The target was a DUF1905 domain-containing protein from Bacteroidota.

Target sequence: MVKFKTKILQFQEMGDKSGWSYIKISAKLAEQLKPGNKKSFRVKGKLDDLAISGMALLPMGEGDFIMALKAAIRKSLRKQKGDTLDVQLEVDGKVILPPKDLLDCLADEPKALEHFKSLPKSHQNWYGNWVKTAKMEATRTRRISQIVDAMMKKMSFGDMLRAYGEQVRSLREDR

Starting binder sequence: DEDKAKMKKIRRKMYGLLLKKLDESDDDDDEIEDIYANDIDMLNHAKSLDELMLIADQVKEYLEQQ

The predicted pose of the binder on its target:
């Protein structure tokens, strides 16, 4: 468990005047919370007197993390940008399960399921997330098939997207 | 390096989009928070400009469908 004081910040990059509020968890504090971890994780504890649980810490590079303060939390705290918070945090052990239809399709190919289960849980969540974000059933079915194929070929997530992705240049402005 | 500078710019843009969407989501929607956290993890994991742009395109596509 770590205890610290910090200020509520507002992220205004991206040219948008609508800002969202967050607090920063320094690399030093994040190392104390979960040694050696560089990926998002869930925490519980308190912001001032407000009990929180299941709150995501999101990596922002160089070992720093942030916690987004949604509107309901800010209203409960009666605080805004520039105000100071007393923060108490510890790791929250929430478990994320892959979508059942993905697991069912992987099970039809035992070697694909074996490889999938050998991946770190965070990597398993990347594939699960890609399935969950498909709004059209046809897209969801296609992504599941592509994941099964990628597992049979032992491809990384990035390699899979490169081999099967269809939208690859929306942010390439200077090539 | 030119690619690293461009990758940093793309990451900052994508973080802003994702965190804005997170701020707009229902407070009790744990699944959406998990999805956005994983998106940020994937963006941070990318080791090349090409990989980062693939991930960013996938994230933007699904955000536009929300």
């Amino acid at each position: 468990m770590v205890k610290f004081k910090t200020k509520i910040l507002q992220f205004q990059e991206m040219g948008d005047k609508s800002g969202w509020s967050y607090i920063k968890i320094s690399a030093k504090l994040a190392e104390q919370l979960k040694p050696g971890n560089k990926k998002s994780f869930r925490v519980k504890g308190k912001l001032d007197d407000l009990a929180i649980s299941g709150m995501a810490l999101l990596p922002m590079g160089e070992g720093d993390f942030i916690m987004a303060l949604k509107a309901a939390i800010r209203k409960s705290l009666r605080k805004q940008k520039g105000d100071t918070l007393d923060v108490q945090l510890e790791v929250d052990g929430k478990v994320i399960l892959p979508p059942k239809d993905l697991l069912d399709c992987l099970a039809d190919e035992p070697k694909a399921l074996e490889h999938f289960k050998s991946l770190p849980k965070s990597h398993q969540n990347w594939y699960g997330n890609w399935v969950k974000t498909a709004k059209m059933e046809a897209t969801r079915t296609r992504r599941i098939s592509q994941i099964v194929d990628a597992m049979m070929k032992k491809m990384s997530f990035g390699d899979m997207l490169r081999a099967y992705g269809e939208q690859v240049r929306s942010l390439r402005e200077d090539r | 390096d030119e690619d690293k500078a461009k990758m940093k710019k793309i990451r900052r843009k994508m973080y802003g989009l994702l965190l804005k969407k997170l701020d707009e989501s229902d407070d009790d929607d744990d699944e959406i928070e998990d999805i956005y956290a994983n998106d940020i993890d994937m963006l941070n994991h990318a080791k090349s400009l090409d990989e980062l742009m693939l991930i960013a395109d996938q994230v933007k596509e699904y955000l536009e469908q929300q």

All structures and outcomes described here were computed, and none was measured in the laboratory.

The first variant carried M14I, in the binder's first helix. The starting design, which served as the parent sequence, could not be placed reliably on the target, so Met14 had no identifiable partner. Following M14I, predicted binding was essentially unaltered. The branched isoleucine made no persistent contact, and the parent sequence was retained.

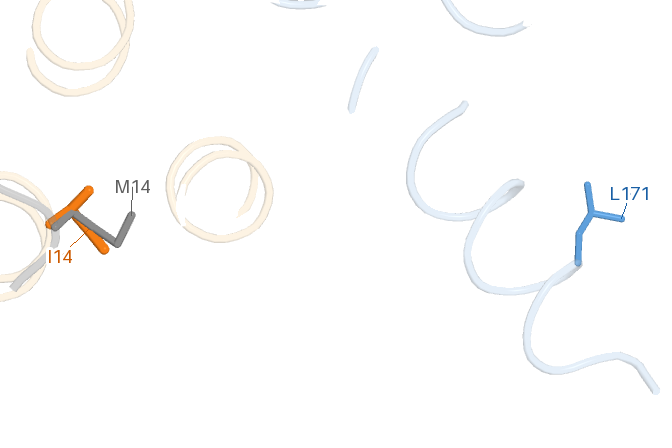
M14I near target Leu171, with the old side chain in gray, the new one in orange and target residues in blue. Only one of the repeated predictions is pictured each time, with dashes for its possible hydrogen bonds; a bond that most other predictions lack is treated as absent in the text.

K6R exchanged one positive side chain for another early in helix 1, where Lys6 had no known contacts. Set against the parent sequence, the variant was predicted to be an equivalent binder. Its placement remained uncertain, and the mutation was dropped.

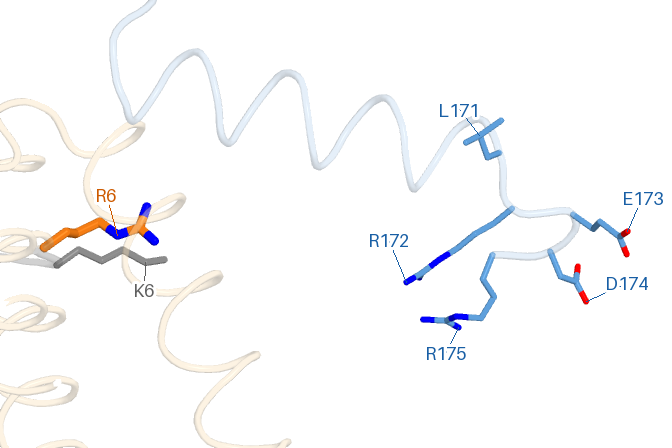
K6R with target residues Leu171 to Arg175.

M42F put an aromatic ring in helix 2 in place of a flexible methionine with no assigned partner. In the modelled complex, the variant bound about as favorably as the parent sequence. No defined binding mode emerged, and Met42 stayed.

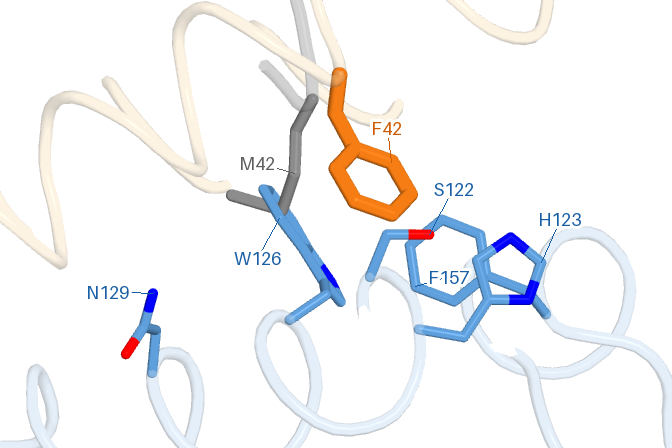
M42F with target His123, Trp126 and Phe157.

M53L replaced a methionine in helix 3, also without established contacts. This mutation did not appreciably alter the computed affinity. The hydrophobic swap left the binder's position unresolved and was set aside.

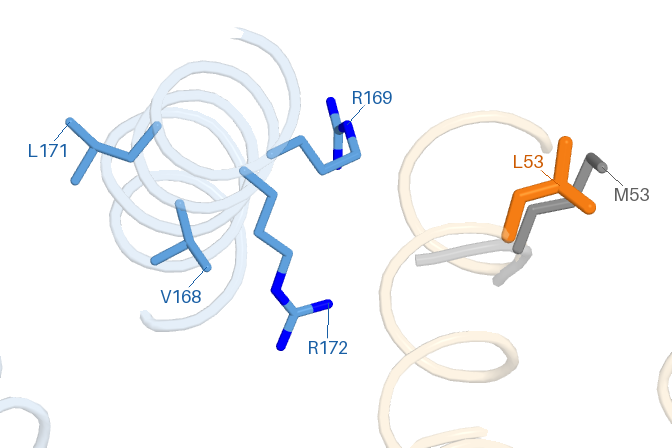
M53L with target Val168, Leu171 and Arg172.

Q58E added a negative charge to helix 3, where the surroundings of Gln58 were undefined. It was expected to make binding neither stronger nor weaker. The complex was still poorly determined, and glutamine was kept.

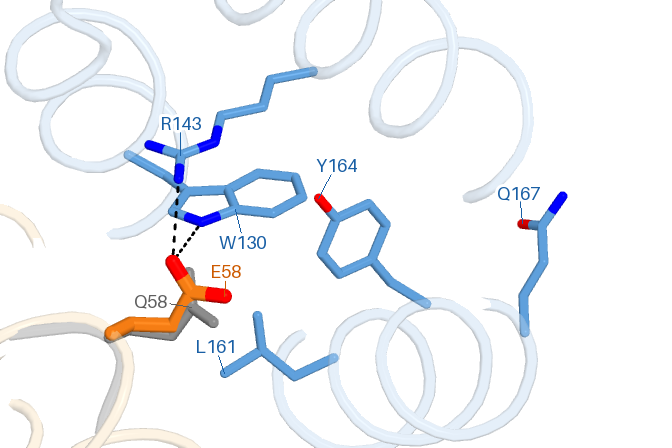
Q58E with target Trp130, Arg143 and Leu161.

Q58E was then paired with D26E, which lengthened an acidic loop residue. Neither original residue had a reliable partner. Following the two mutations, predicted binding was about the same. The backbone of binder Glu26 hydrogen-bonded to target Lys70, while binder Glu58 formed a salt bridge with target Arg143, hydrogen-bonded to Trp130 and rested against Leu161. These plausible contacts brought no clear gain, and the pair was not kept.

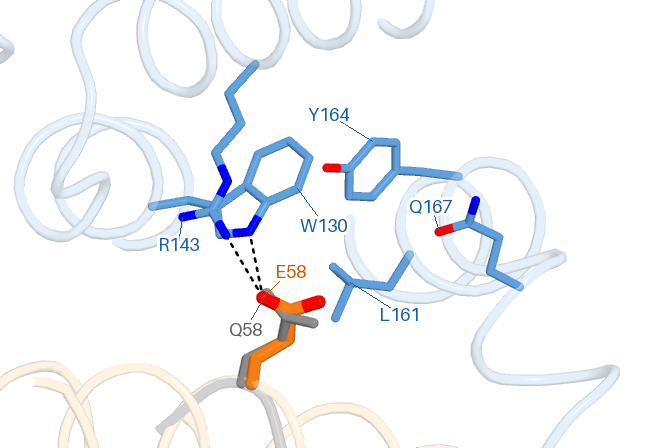
Q58E in the double variant, with target Trp130, Arg143 and Leu161.

E31D shortened an acidic side chain in helix 2 that had no established contact. The variant was computed to be a match for the parent sequence as a binder. Asp31 found no lasting partner and was not adopted.

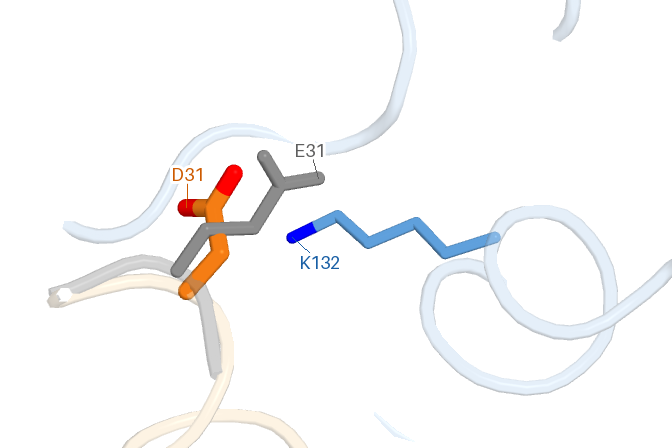
E31D with target Lys132.

K13S removed a positive charge from helix 1, where the role of Lys13 was unknown. In the model, the variant bound as favorably as the parent sequence. Its orientation stayed ambiguous, and lysine was retained.

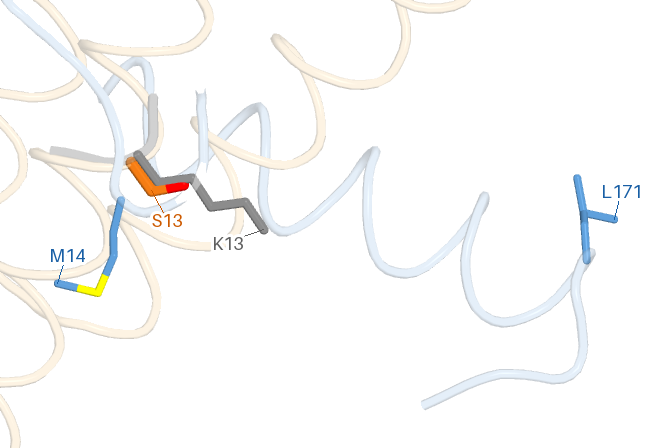
K13S with target Met14 and Leu171.

L19M gave helix 1 a more flexible hydrophobic residue in place of Leu19, whose contacts were undetermined. The mutation left predicted affinity about where it was. With no dependable complex to interpret, little could be learned, and leucine stayed.

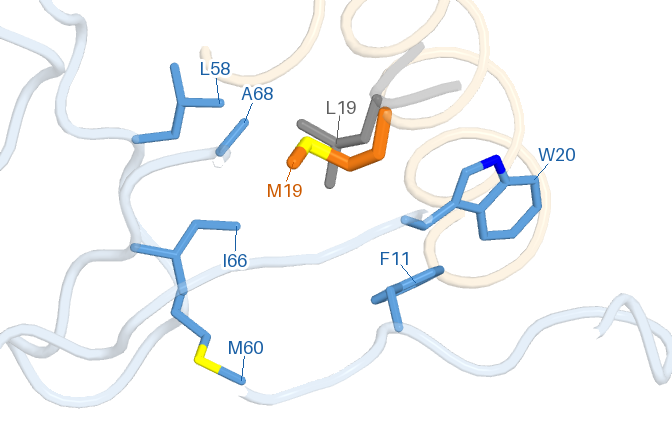
L19M with target Trp20, Leu58 and Ile66.

D27E, in the loop, came together with N38R, in helix 2. Neither original residue had a defined partner. The pair was expected to weaken binding and was discarded. The variant also lacked a reliable placement, so contacts could not explain the loss or assign it to either mutation.

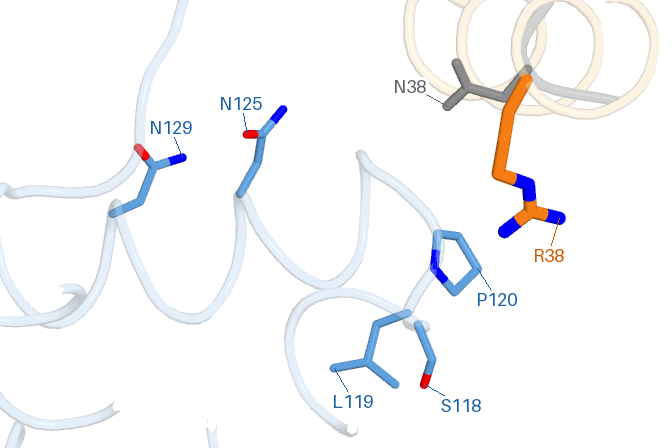
N38R with target Pro120, Asn125 and Asn129.

H45D placed a carboxylate in helix 2, where His45 had no identifiable contact. Following this mutation, predicted binding was greatly enhanced. Binder Asp45 lay against target Lys39 and formed a salt bridge with it. A short, negatively charged side chain suits a lysine partner far better than a mostly neutral histidine does, and this pairing probably helped settle the binder into one orientation. The variant became the parent sequence.

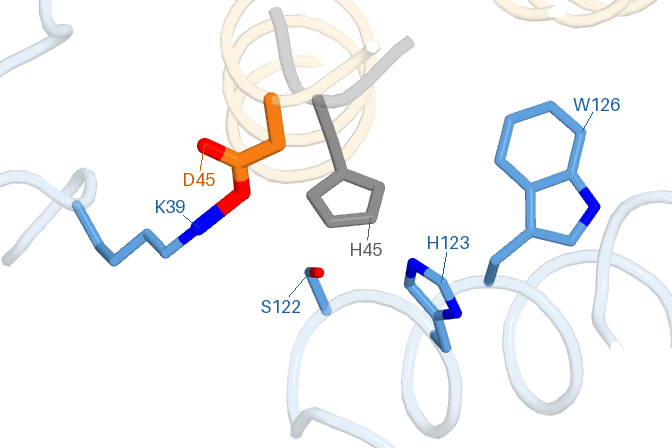
H45D with target Lys39, Ser122, His123 and Trp126.

K13H altered a helix 1 lysine that only grazed target Glu13. Set against the new parent sequence, the variant was predicted to bind equally well. Binder His13 held no consistent contact, suggesting that this position contributed little, and the mutation was dropped.

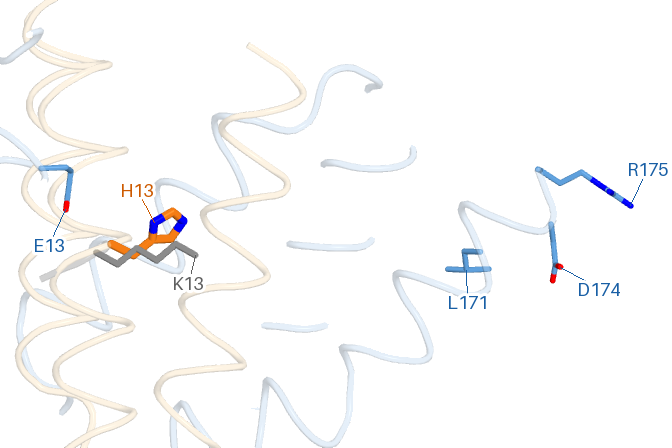
K13H with target Glu13, Leu171 and Asp174.

E31D returned alongside D50E, in helix 3. Binder Glu31 had brushed target Lys132, and Asp50 had no regular partner. In the modelled complex, the variant bound about as favorably as the parent sequence. Binder Asp31 and Glu50 only skimmed target Lys132 and Arg162, respectively, and binder Asp27 gained a salt bridge with target Lys70. Both mutations preserved charge at marginal contacts, which may explain the lack of effect. Neither was kept.

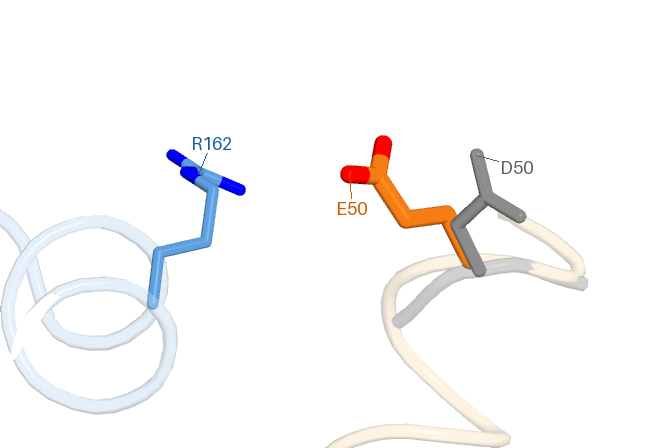
D50E with target Arg162.

N38S shortened a helix 2 residue that lay against target Ser122 and Asn125, hydrogen-bonding to the backbone of the former and to the latter. The mutation made no real difference to computed affinity. Binder Ser38 instead touched target Trp126 and hydrogen-bonded to Asn129. Elsewhere, binder Leu22 and Asp27 met target Lys70, and Asp27 bonded to the backbone of target Ala72, but binder Asp34 lost its salt bridge with target Lys94. Gains and losses apparently balanced, and Asn38 stayed.

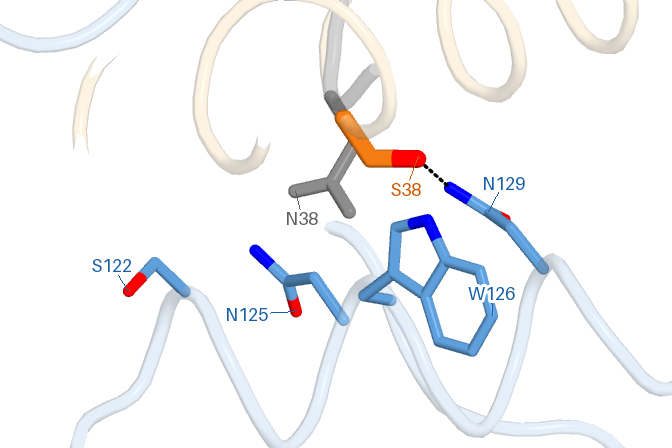
N38S with target Ser122, Asn125, Trp126 and Asn129.

G16N added a side chain in helix 1, where glycine had made only glancing contact with target Phe11 and Trp20. It was expected to make binding much stronger. Binder Asn16 sat against target Phe11 and hydrogen-bonded to Glu13 and Trp20. Binder Asp23 also gained a backbone-to-backbone hydrogen bond with target Ala71, and binder Glu33 reached target Ala56, although binder Ser25 and Glu33 lost their polar links to target Lys70. The amide probably filled space that glycine left empty while satisfying nearby polar groups, since it can both donate and accept hydrogen bonds. G16N joined H45D in the parent sequence.

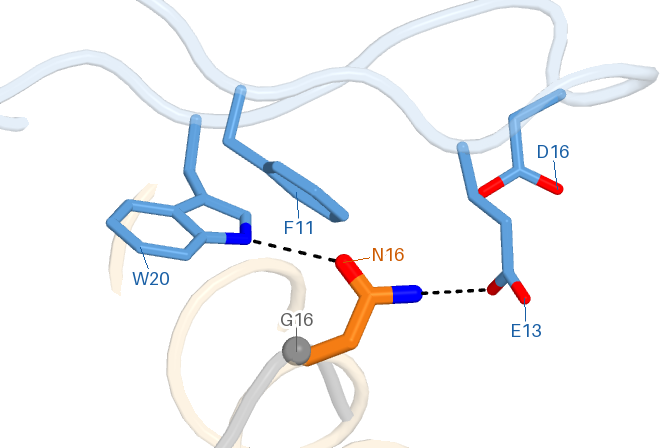
G16N with target Phe11, Glu13, Asp16 and Trp20.

E33Q and D34S neutralized neighboring acids in helix 2. Binder Glu33 had touched target Ala56 and Arg42, holding the arginine through a salt bridge and a backbone hydrogen bond. Binder Asp34 had contacted target Arg42 and Ile96 and formed salt bridges with Arg42 and Lys94. Following the two mutations, predicted binding was enhanced. Binder Gln33 lay against target Met55 and hydrogen-bonded to the backbone of Ala56, while Ser34 only brushed target Arg42 and Ile96. A neutral amide may have suited the exposed edge of this target strand, and binder Asp30 offered Arg42 a salt bridge. Neither mutation was tested alone, so neither could be credited individually. Both entered the parent sequence.

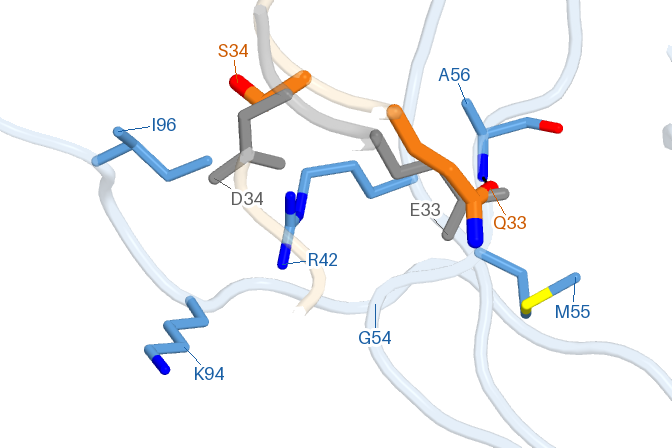
E33Q and D34S with target Arg42, Met55, Ala56, Lys94 and Ile96.

N16A and K20F made helix 1 more hydrophobic. Binder Asn16 had contacted target Phe11 and hydrogen-bonded to Glu13 and Trp20, while binder Lys20 had lain along target Trp20 and formed a salt bridge with Asp16. Set against the parent sequence, the variant was predicted to be a weaker binder. Ala16 touched target Phe11, Glu13 and Met14 without hydrogen bonds, and Phe20 found no stable partner. Binder Tyr15 lost its hold on target Trp20, Ile66 and the Pro59 backbone, although binder Leu19 reached target Met60 and binder Ser25 bonded to target Lys70. Removing the polar anchors probably shifted the helix, but the two mutations' effects could not be separated. Both were rejected.

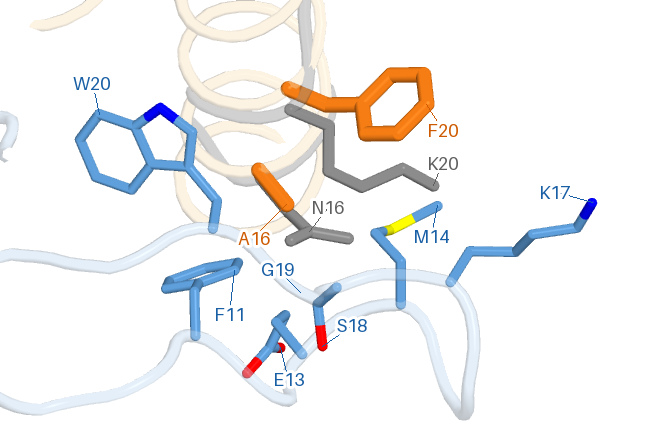
N16A and K20F with target Phe11, Glu13, Met14 and Trp20.

The best design overall carried G16N, E33Q, D34S and H45D. It was predicted to bind far better than the starting design, with a confidently modelled interface.

Final binder sequence: DEDKAKMKKIRRKMYNLLLKKLDESDDDDDEIQSIYANDIDMLNDAKSLDELMLIADQVKEYLEQQ

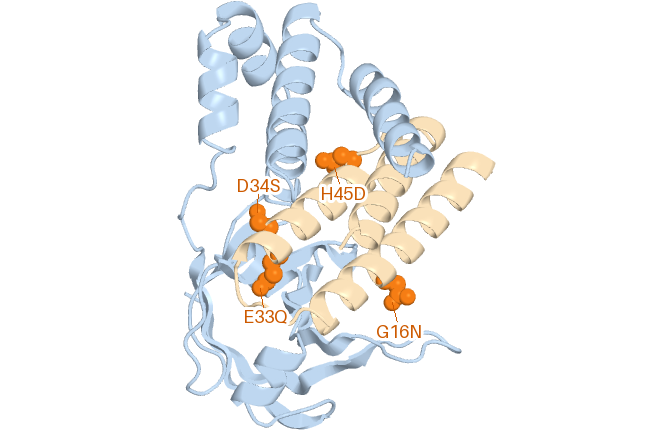
The final complex, with the target in pale blue, the binder in pale orange and side chains that differ from the start as orange spheres.

The predictions favored, above all, an acid at binder position 45 facing target Lys39 and an asparagine at 16 hydrogen-bonding to target Glu13 and Trp20. They also favored the neutral pair Gln33 and Ser34 beside the target's Met55, Ala56 and Arg42.

The rest of the modelled interface called for hydrophobic side chains flanked by complementary polar ones, though most were not tested individually in a well-defined complex. Binder Tyr15, Leu19, Leu22 and Ile40 covered the target surface formed by Trp20, Leu58, Pro59, Ile66 and Ala68. Binder Met42, Leu54, Ile55 and Gln58 met the helical patch around target Trp126, Phe157 and Leu161. Binder Lys20, Asp23, Asp30 and Glu61 paired with target Asp16, Arg74, Arg42 and Arg172, respectively, and binder position 38 accepted either asparagine or serine.

The predictions argued against making positions 16 and 20 nonpolar together and against combining D27E with N38R, and they offered no reward for conservative swaps at the margins of the interface.